# Nanobody substitutions against a deaminase domain

The target, a CMP/dCMP-type deaminase domain-containing protein: MSTTPSPSPASTAPGTGREPNAADRDWLALACELAALCPPSATAFSVGAVVVAADGTELARGYSRENDPHDHAEEGALAKVPAGDPRLATATIYSSLEPCARRASRPRPCARLIESAGLRRVVTAWTEPDTFVPDADGTGLLEAAGIPVLTLPDYTAAAQAPNRHLLG

The starting nanobody: EVQLVESGGGQVETGGSLRLSCQASGSTSSIFYMAWFRQRPGKEREFVATIYRRLGTTTYGSSVKGRFTISRDNAKSTVYLQMNSLKPEDTAVYYCYAESIYGESWGQGTQVTVSS

Predicted complex (target, then binder):
């Protein structure tokens, strides 16, 4: 700990800013592993997600196509948290892939769902190449709403592993 | 950094069994998953099996599914490959593999020879 550390009960607690802490890395690693549970797909990326309260409590987890072929990991995870749960306002969501800004199968993309749930932070391992299109990318949408998106490139290989058949 | 050491290779008759072990050392908490690959004579290295560190999820190559089982002992930082119903086509050098935040790590390989 190079700064003013919290007491030991906060060892799973997400960071609060743009610098990832050890807990952020552990939660992101879990999100990357959850992607390996996804039903196989030839046309959609496999993604895992975990929602964690400020005190380090896991609120929910999800993965692509968990219950429906069109389910996104972030959507599925957020749907498991009771509507209006006050812990969401300070929660971090960990997703193996950048939350989407566009979605053909559902009315609201995951970036909009994260924004409307009021989450504090997003931590991700990988930015999908097609999502760098200006004007509608999920990172840009979230940052404009004051929700930082942290990408940890050391985790990209883990996030890509269940998706290598889609990447060439 | 992660270092990997395989053991358990050897010679066995068709229909027999062998169990390979791979012990990881170094920064083992940084491992996302471990796997086995093999290189048959004159062929490129091919995927055999994967096991994920946290959730224990496994996947298998089509030529070994139902015959080989990958397992782990996280306390010993060790993965195993139980190879049953061995065929001459399984003759290869078997390599342990790990993906971690430091990148790829490979073991030195262990020879498996399946005789008629």
């Amino acid at each position: 700990m190079s700064t003013t550390p919290s007491p030991s009960p906060a060892s799973t607690a997400p960071g609060t800013g743009r610098e990832p802490n050890a807990a952020d890395r552990d939660w992101l690693a879990l999100a990357c592993e959850l992607a390996a549970l996804c039903p196989p797909s030839a046309t959609a990326f496999s993604v895992g997600a975990v929602v964690v309260a400020a005190d380090g409590t896991e609120l929910a987890r999800g993965y692509s196509r968990e219950n429906d072929p069109h389910d996104h990991a972030e959507e599925g995870a957020l749907a498991k948290v009771p509507a209006g749960d006050p812990r969401l306002a300070t929660a971090t969501i960990y997703s193996s892939l950048e939350p989407c800004a566009r979605r053909a199968s559902r009315p609201r993309p995951c970036a909009r769902l994260i924004e409307s749930a009021g989450l504090r932070r997003v931590v991700t391992a990988w930015t999908e190449p097609d999502t760098f299109v200006p004007d509608a990318d999920g990172t840009g949408l979230l940052e404009a709403a004051g929700i930082p998106v942290l990408t940890l490139p050391d985790y990209t290989a883990a996030a890509q592993a269940p998706n290598r058949h889609l990447l060439g | 950094e992660v270092q990997l050491v395989e053991s358990g290779g050897g010679q066995v008759e068709t229909g027999g069994s062998l169990r390979l072990s791979c012990q990881a050392s170094g920064s083992t908490s940084s491992i996302f998953y471990m796997a086995w690959f093999r290189q048959r004579p004159g062929k490129e290295r091919e995927f055999v099996a994967t096991i994920y560190r946290r959730l224990g999820t496994t996947t298998y190559g089509s030529s070994v599914k139902g015959r080989f089982t990958i397992s782990r002992d996280n306390a010993k930082s060790t993965v195993y490959l139980q190879m049953n119903s061995l065929k001459p086509e399984d003759t290869a050098v078997y390599y342990c593999y790990a993906e971690s935040i430091y990148g790829e790590s490979w073991g030195q390989g262990t020879q498996v020879t399946v005789s008629s």

The site is mostly helical, with target residues D26 to L37 forming one side and D154 to R164 the other. The binder's CDR2 faces the first stretch, while CDR1 and CDR3 reach the second. Numbering runs sequentially along each chain, without an antibody scheme.

All structures and effects here are computed rather than measured, so real binding may differ. Each mutant is built on the baseline, the best design so far, and compared with it. Substitutions are always in the binder.

## Y33R, Y52T and R54S

What happens when CDR1 takes Y33R and CDR2 takes Y52T and R54S?

Prediction: Computed binding drops sharply. In the baseline, Y33 rests on target A161, Y52 lies against E33 and A36, and R54 forms a salt bridge with D26. Removing both rings and the bridge may strip away too much, but the mutant has no reliable placement to inspect.

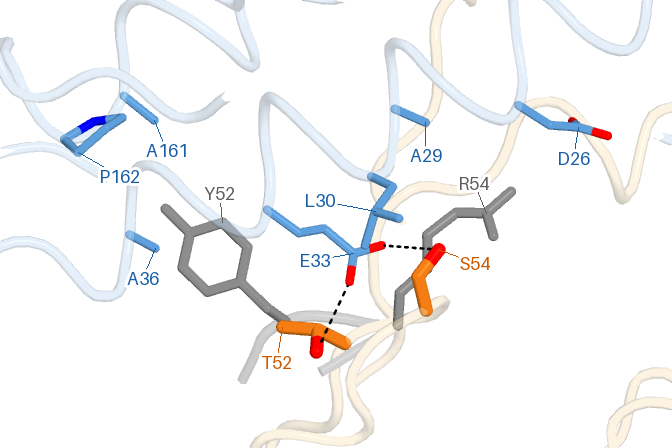
R54S and Y52T near target D26, E33 and A36, with old side chains gray, new ones orange and target residues blue. Here and below, any dashes link polar atoms that lie close in one sampled model; only those that persist from model to model count as bonds in the text.

## Y52F, R54L and L55F

How does a more hydrophobic CDR2 fare, with Y52F, R54L and L55F?

Prediction: It ranks worse. Binder L55 sits against target L30, E33 and L34, where a rigid ring might fit less well. A hydroxyl and the salt bridge disappear too, and the uncertain pose leaves the cause open.

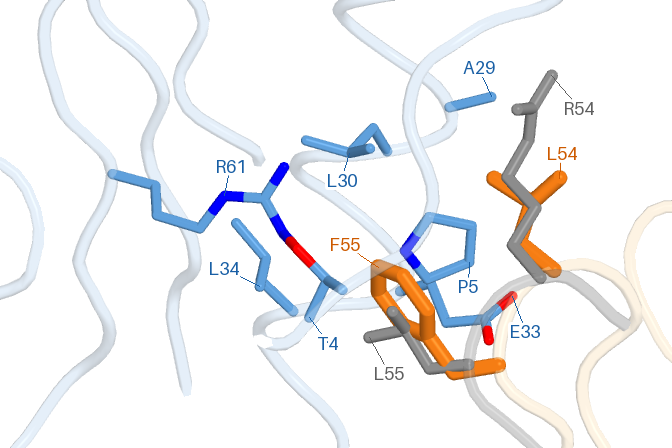
L55F and R54L beside target L30, E33 and L34.

## F32Y and L55G

What comes of pairing F32Y in CDR1 with L55G in CDR2?

Prediction: The mutant is predicted to bind far more weakly and cannot be placed reliably. Tyrosine adds a hydroxyl where F32 meets target A29, Y155 and A158. Glycine removes the side chain covering target L30 and L34, plausibly the greater loss.

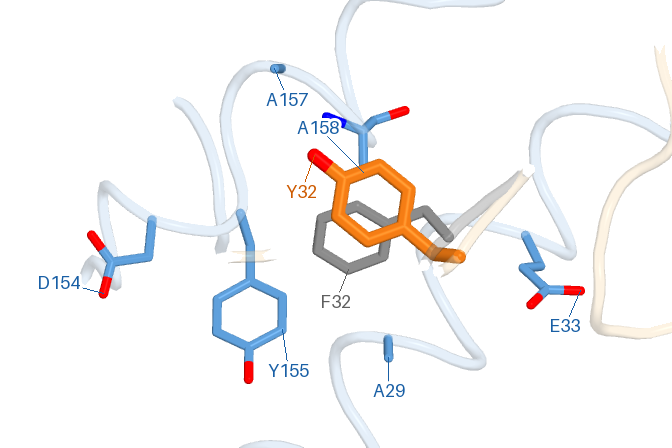
F32Y overlaid on the baseline's pose, near target A29, Y155 and A158.

## E104S

Does E104S, alone in CDR3, make a difference?

Prediction: Computed binding goes down steeply, and the pose becomes uncertain. Binder E104 has no consistent contact with the target, so the contacts do not explain this result.

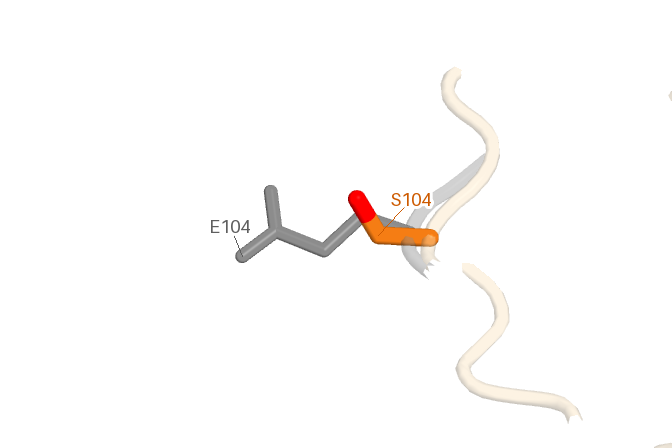
E104S, with no target residue close enough to draw.

## F32M, R53Y and E99Q

What about one substitution per loop: F32M, R53Y and E99Q?

Prediction: The set is predicted to be harmful. Flexible methionine replaces the ring against target Y155, while binder R53, which grazes E33, and E99, which rests on A157, lose their charges. No dependable pose shows which change matters.

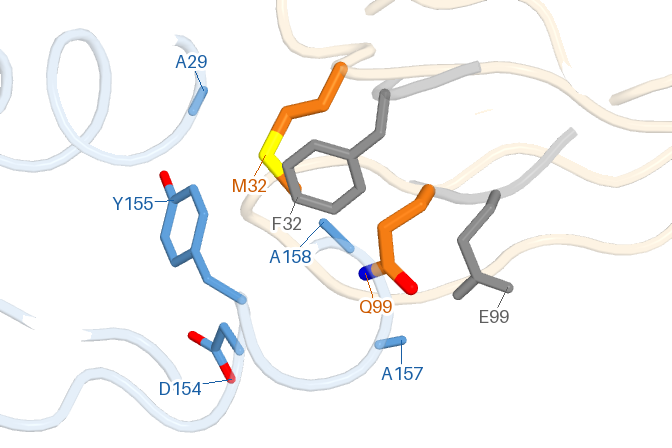
F32M and E99Q near target A29, Y155 and A157.

## F32L, T57W and E99G

How do F32L, T57W and E99G do together?

Prediction: They rank much worse, with no settled pose. Tryptophan may be too bulky where binder T57 meets target L37. However, the ring at 32 and the side chain against target A157 also go, so size is only one possible cause.

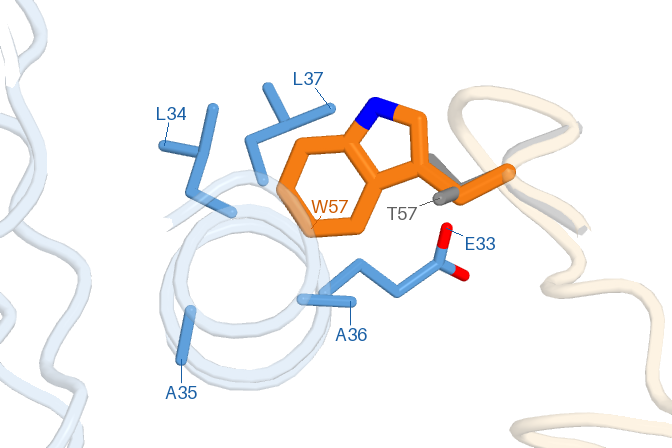
T57W overlaid on the baseline's pose, near target A36 and L37.

## Y52F and R53Y

What follows from the neighboring CDR2 substitutions Y52F and R53Y?

Prediction: A large fall in computed binding. The ring against target E33 and A36 loses its hydroxyl, and a positive charge near acidic E33 vanishes. Either could matter, but the mutant's position is too uncertain to tell.

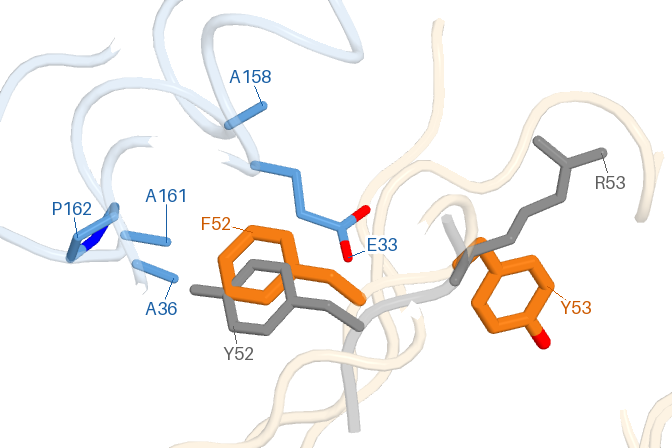
Y52F and R53Y near target E33 and A36.

## R54T

What does R54T do by itself?

Prediction: This mutant is predicted to bind worse and has no clear pose. Arginine reaches target D26 while lying along A29, L30 and E33. Short, polar threonine probably replaces neither the salt bridge nor that coverage.

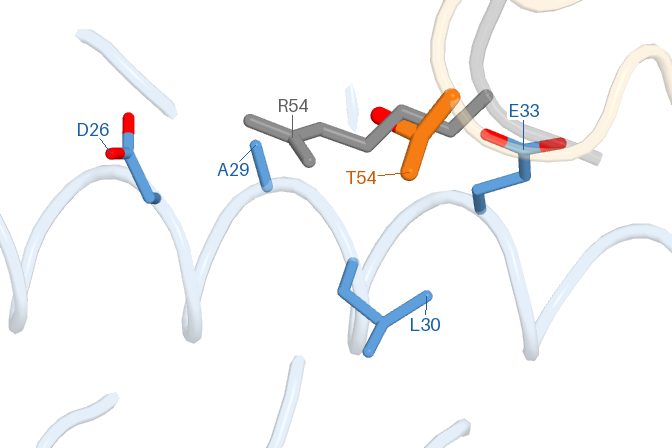
R54T beside target D26, A29, L30 and E33.

## F32Y and R54Q

How does F32Y fare alongside R54Q?

Prediction: The pair ranks far below the baseline. Glutamine cannot form the salt bridge to target D26, and both substitutions put polar groups near nonpolar A29. With the placement unresolved, these remain tentative explanations.

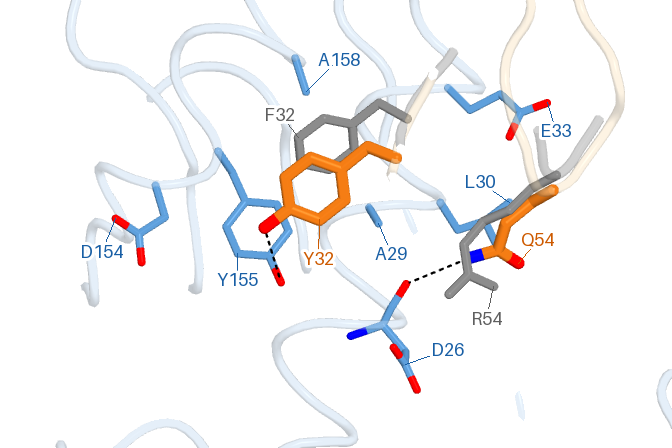
R54Q and F32Y near target D26, A29 and Y155.

## T57D

What if CDR2 gains an acid through T57D?

Prediction: The substitution is predicted to be very harmful, leaving no trustworthy pose. Binder T57 touches target L37, and setting a charge against leucine probably costs hydration without supplying a partner.

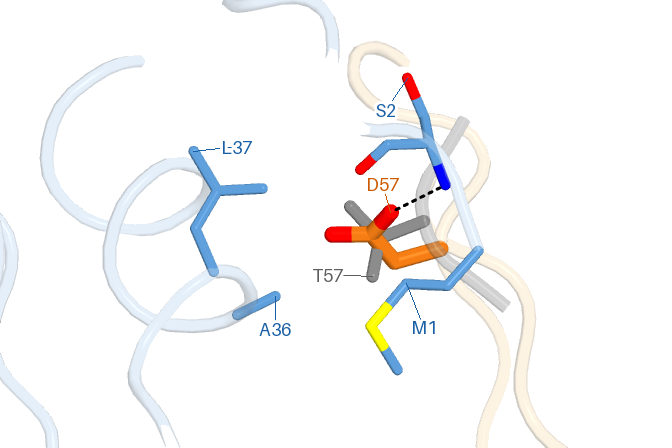
T57D near target A36 and L37.

## T57I and Y97E

What is the effect of T57I in CDR2 with Y97E in CDR3?

Prediction: Computed binding goes up, and this mutant becomes the baseline. Isoleucine keeps threonine's branched shape but is wholly nonpolar, and it reaches target A36 as well as L37. Position 97 makes no consistent contact before or after, and binder R54 stops leaning on target E33. The broader hydrophobic contact is a plausible cause, although neither substitution is tested alone.

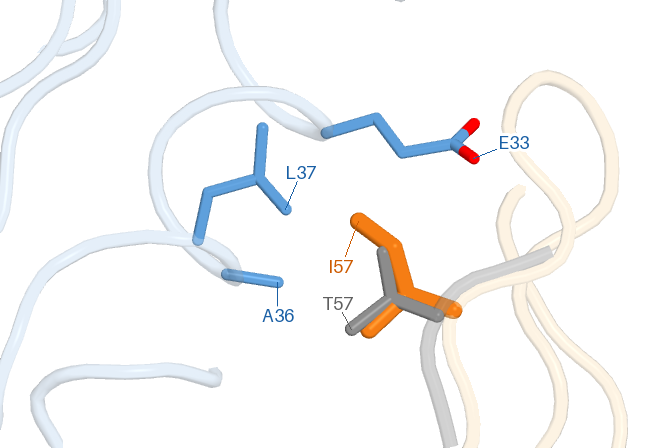
T57I beside target E33, A36 and L37.

## R53L and R54N

What happens when R53L and R54N replace the adjacent CDR2 arginines?

Prediction: The mutant is predicted to bind more weakly. Binder L53 only brushes target E33, as arginine does. N54 keeps the backbone hydrogen bond to E33, lies against that residue and adds another hydrogen bond, but gives up D26, A29 and L30. The polar gain apparently does not repay those losses.

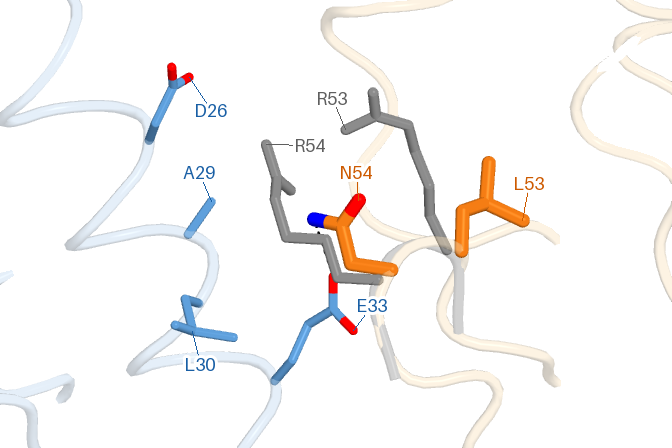
R54N and R53L near target D26, A29, L30 and E33.

## R54I

How does R54I compare with the baseline?

Prediction: It is predicted to bind more tightly and is carried forward. Isoleucine gives up the salt bridge to target D26 but covers A29, L30 and E33 and keeps the backbone hydrogen bond. Binder F32 loses touch with A29.

The bridge is therefore dispensable here, and a close nonpolar fit seems to compensate in a way that the polar replacements do not. Leucine appears only with other substitutions on the starting design, so its own effect is unknown.

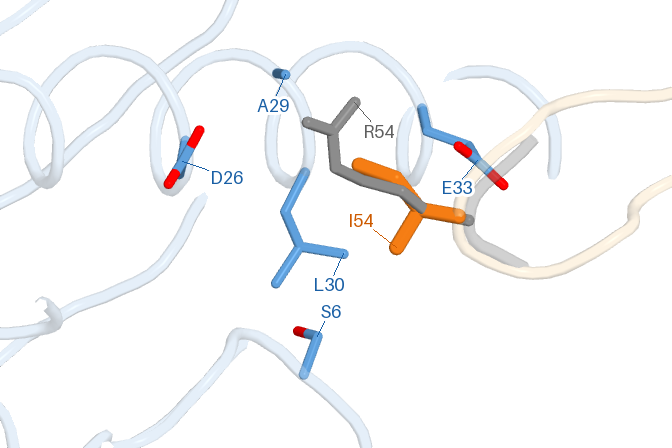
R54I beside target D26, A29, L30 and E33.

## R53K, L55G and I101L

What do R53K and L55G in CDR2 do with I101L in CDR3?

Prediction: They rank far worse, with no reliable placement. Lysine preserves charge, and leucine reshapes the side chain against target D154 and Y155. Glycine again removes the cover over L30 and L34, making it the likeliest suspect, though it is never isolated.

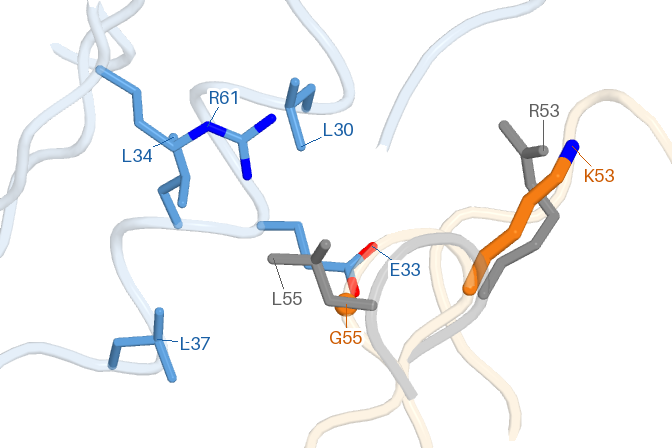
L55G and R53K overlaid on the baseline's pose, near target L30, E33 and L34.

## F32R, R53K and E104S

Where does the combination of F32R, R53K and E104S land?

Prediction: It ranks better and takes over as the baseline. Binder R32 loses target A158 but stays against Y155 and hydrogen-bonds to the backbone of D154. Position 53 goes from grazing E33 to making a backbone hydrogen bond with it, and the binder's framework residue F47 now meets target R164.

These contacts may account for the gain, but no single substitution can be credited. S104 makes no consistent contact, and its poor showing alone suggests that context matters.

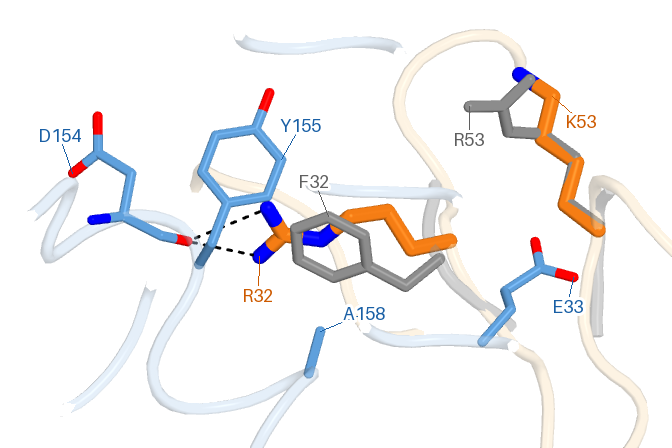
F32R and R53K near target E33, D154 and Y155.

## R32Y, Y52W and T59S

What results from R32Y in CDR1 with Y52W and T59S in CDR2?

Prediction: Computed binding goes down. Binder Y32 keeps arginine's contacts and adds target A158, while W52 extends beyond E33 and A36 to C32, A158, A161 and P162. Binder I57 also gains a backbone hydrogen bond to E33. Meanwhile, I54 no longer leans on E33, and position 59 loses its faint touch on A36. The contacts do not readily explain the decline, and a broader footprint evidently need not rank better.

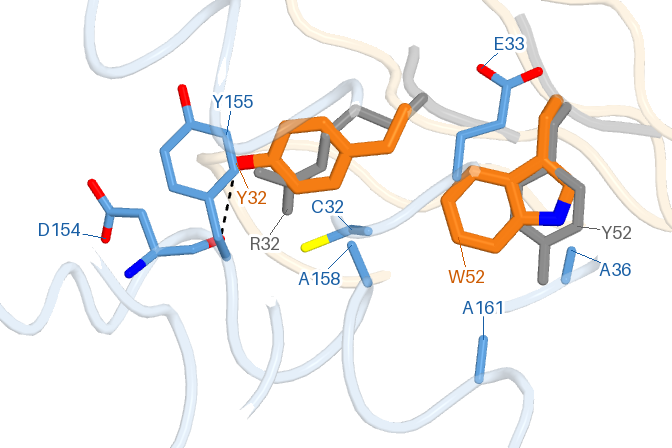
Y52W and R32Y near target E33, A36, Y155 and A161.

## Y33D and G56I

How does the binder respond to Y33D in CDR1 and G56I in CDR2?

Prediction: It is predicted to bind much worse, and its pose is uncertain. Aspartate replaces the ring on target A161 with a charge. Binder G56 only skims target E33, but isoleucine there could crowd or stiffen the loop.

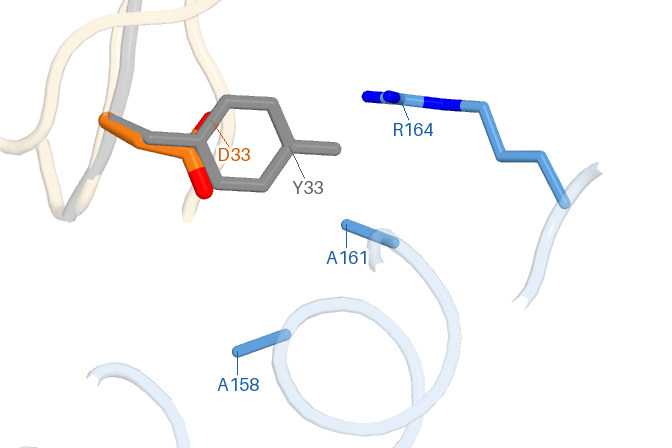
Y33D overlaid on the baseline's pose, near target A158, A161 and R164.

## What the target wants from a binder

The best design carries F32R, R53K, R54I, T57I, Y97E and E104S: EVQLVESGGGQVETGGSLRLSCQASGSTSSIRYMAWFRQRPGKEREFVATIYKILGITTYGSSVKGRFTISRDNAKSTVYLQMNSLKPEDTAVYYCEAESIYGSSWGQGTQVTVSS

It ranks far better than the start, and its interface is modelled with moderate confidence.

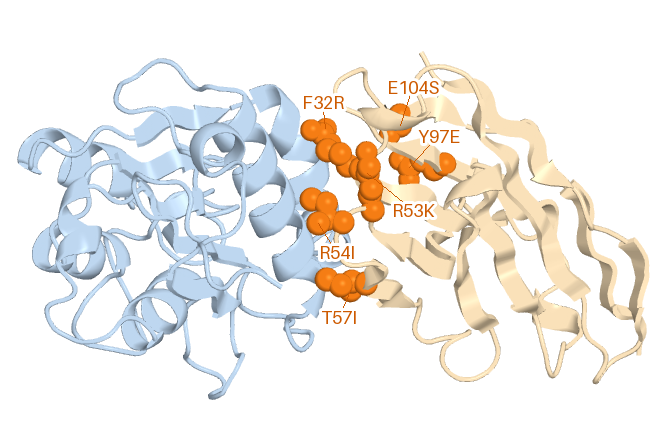
The final complex, with the target pale blue, the binder pale orange and side chains that differ from the start as orange spheres.

The predictions favor a hydrophobic CDR2, with binder I54, L55 and I57 covering target A29, L30, L34, A36 and L37. Target E33 takes hydrogen bonds from the backbone at binder positions 53 to 55, with lysine at 53. Tyrosine remains the preferred choice at binder 52, against E33 and A36, and at 33, against A161, although neither is replaced alone.

On the other side, the favored design uses R32 to reach the target's D154 backbone and Y155, with E99 on A157 and I101 on D154. Target R164 meets the binder's framework residues F37 and F47 and forms a salt bridge with E97, a contact not seen when Y97E first appears.

The predictions argue against an acid at binder 57 and short polar side chains at 54. Less certainly, since the evidence comes from combinations, they disfavor glycine at 55, tyrosine at 32 or 53, tryptophan at 52 or 57, and bulk at 56.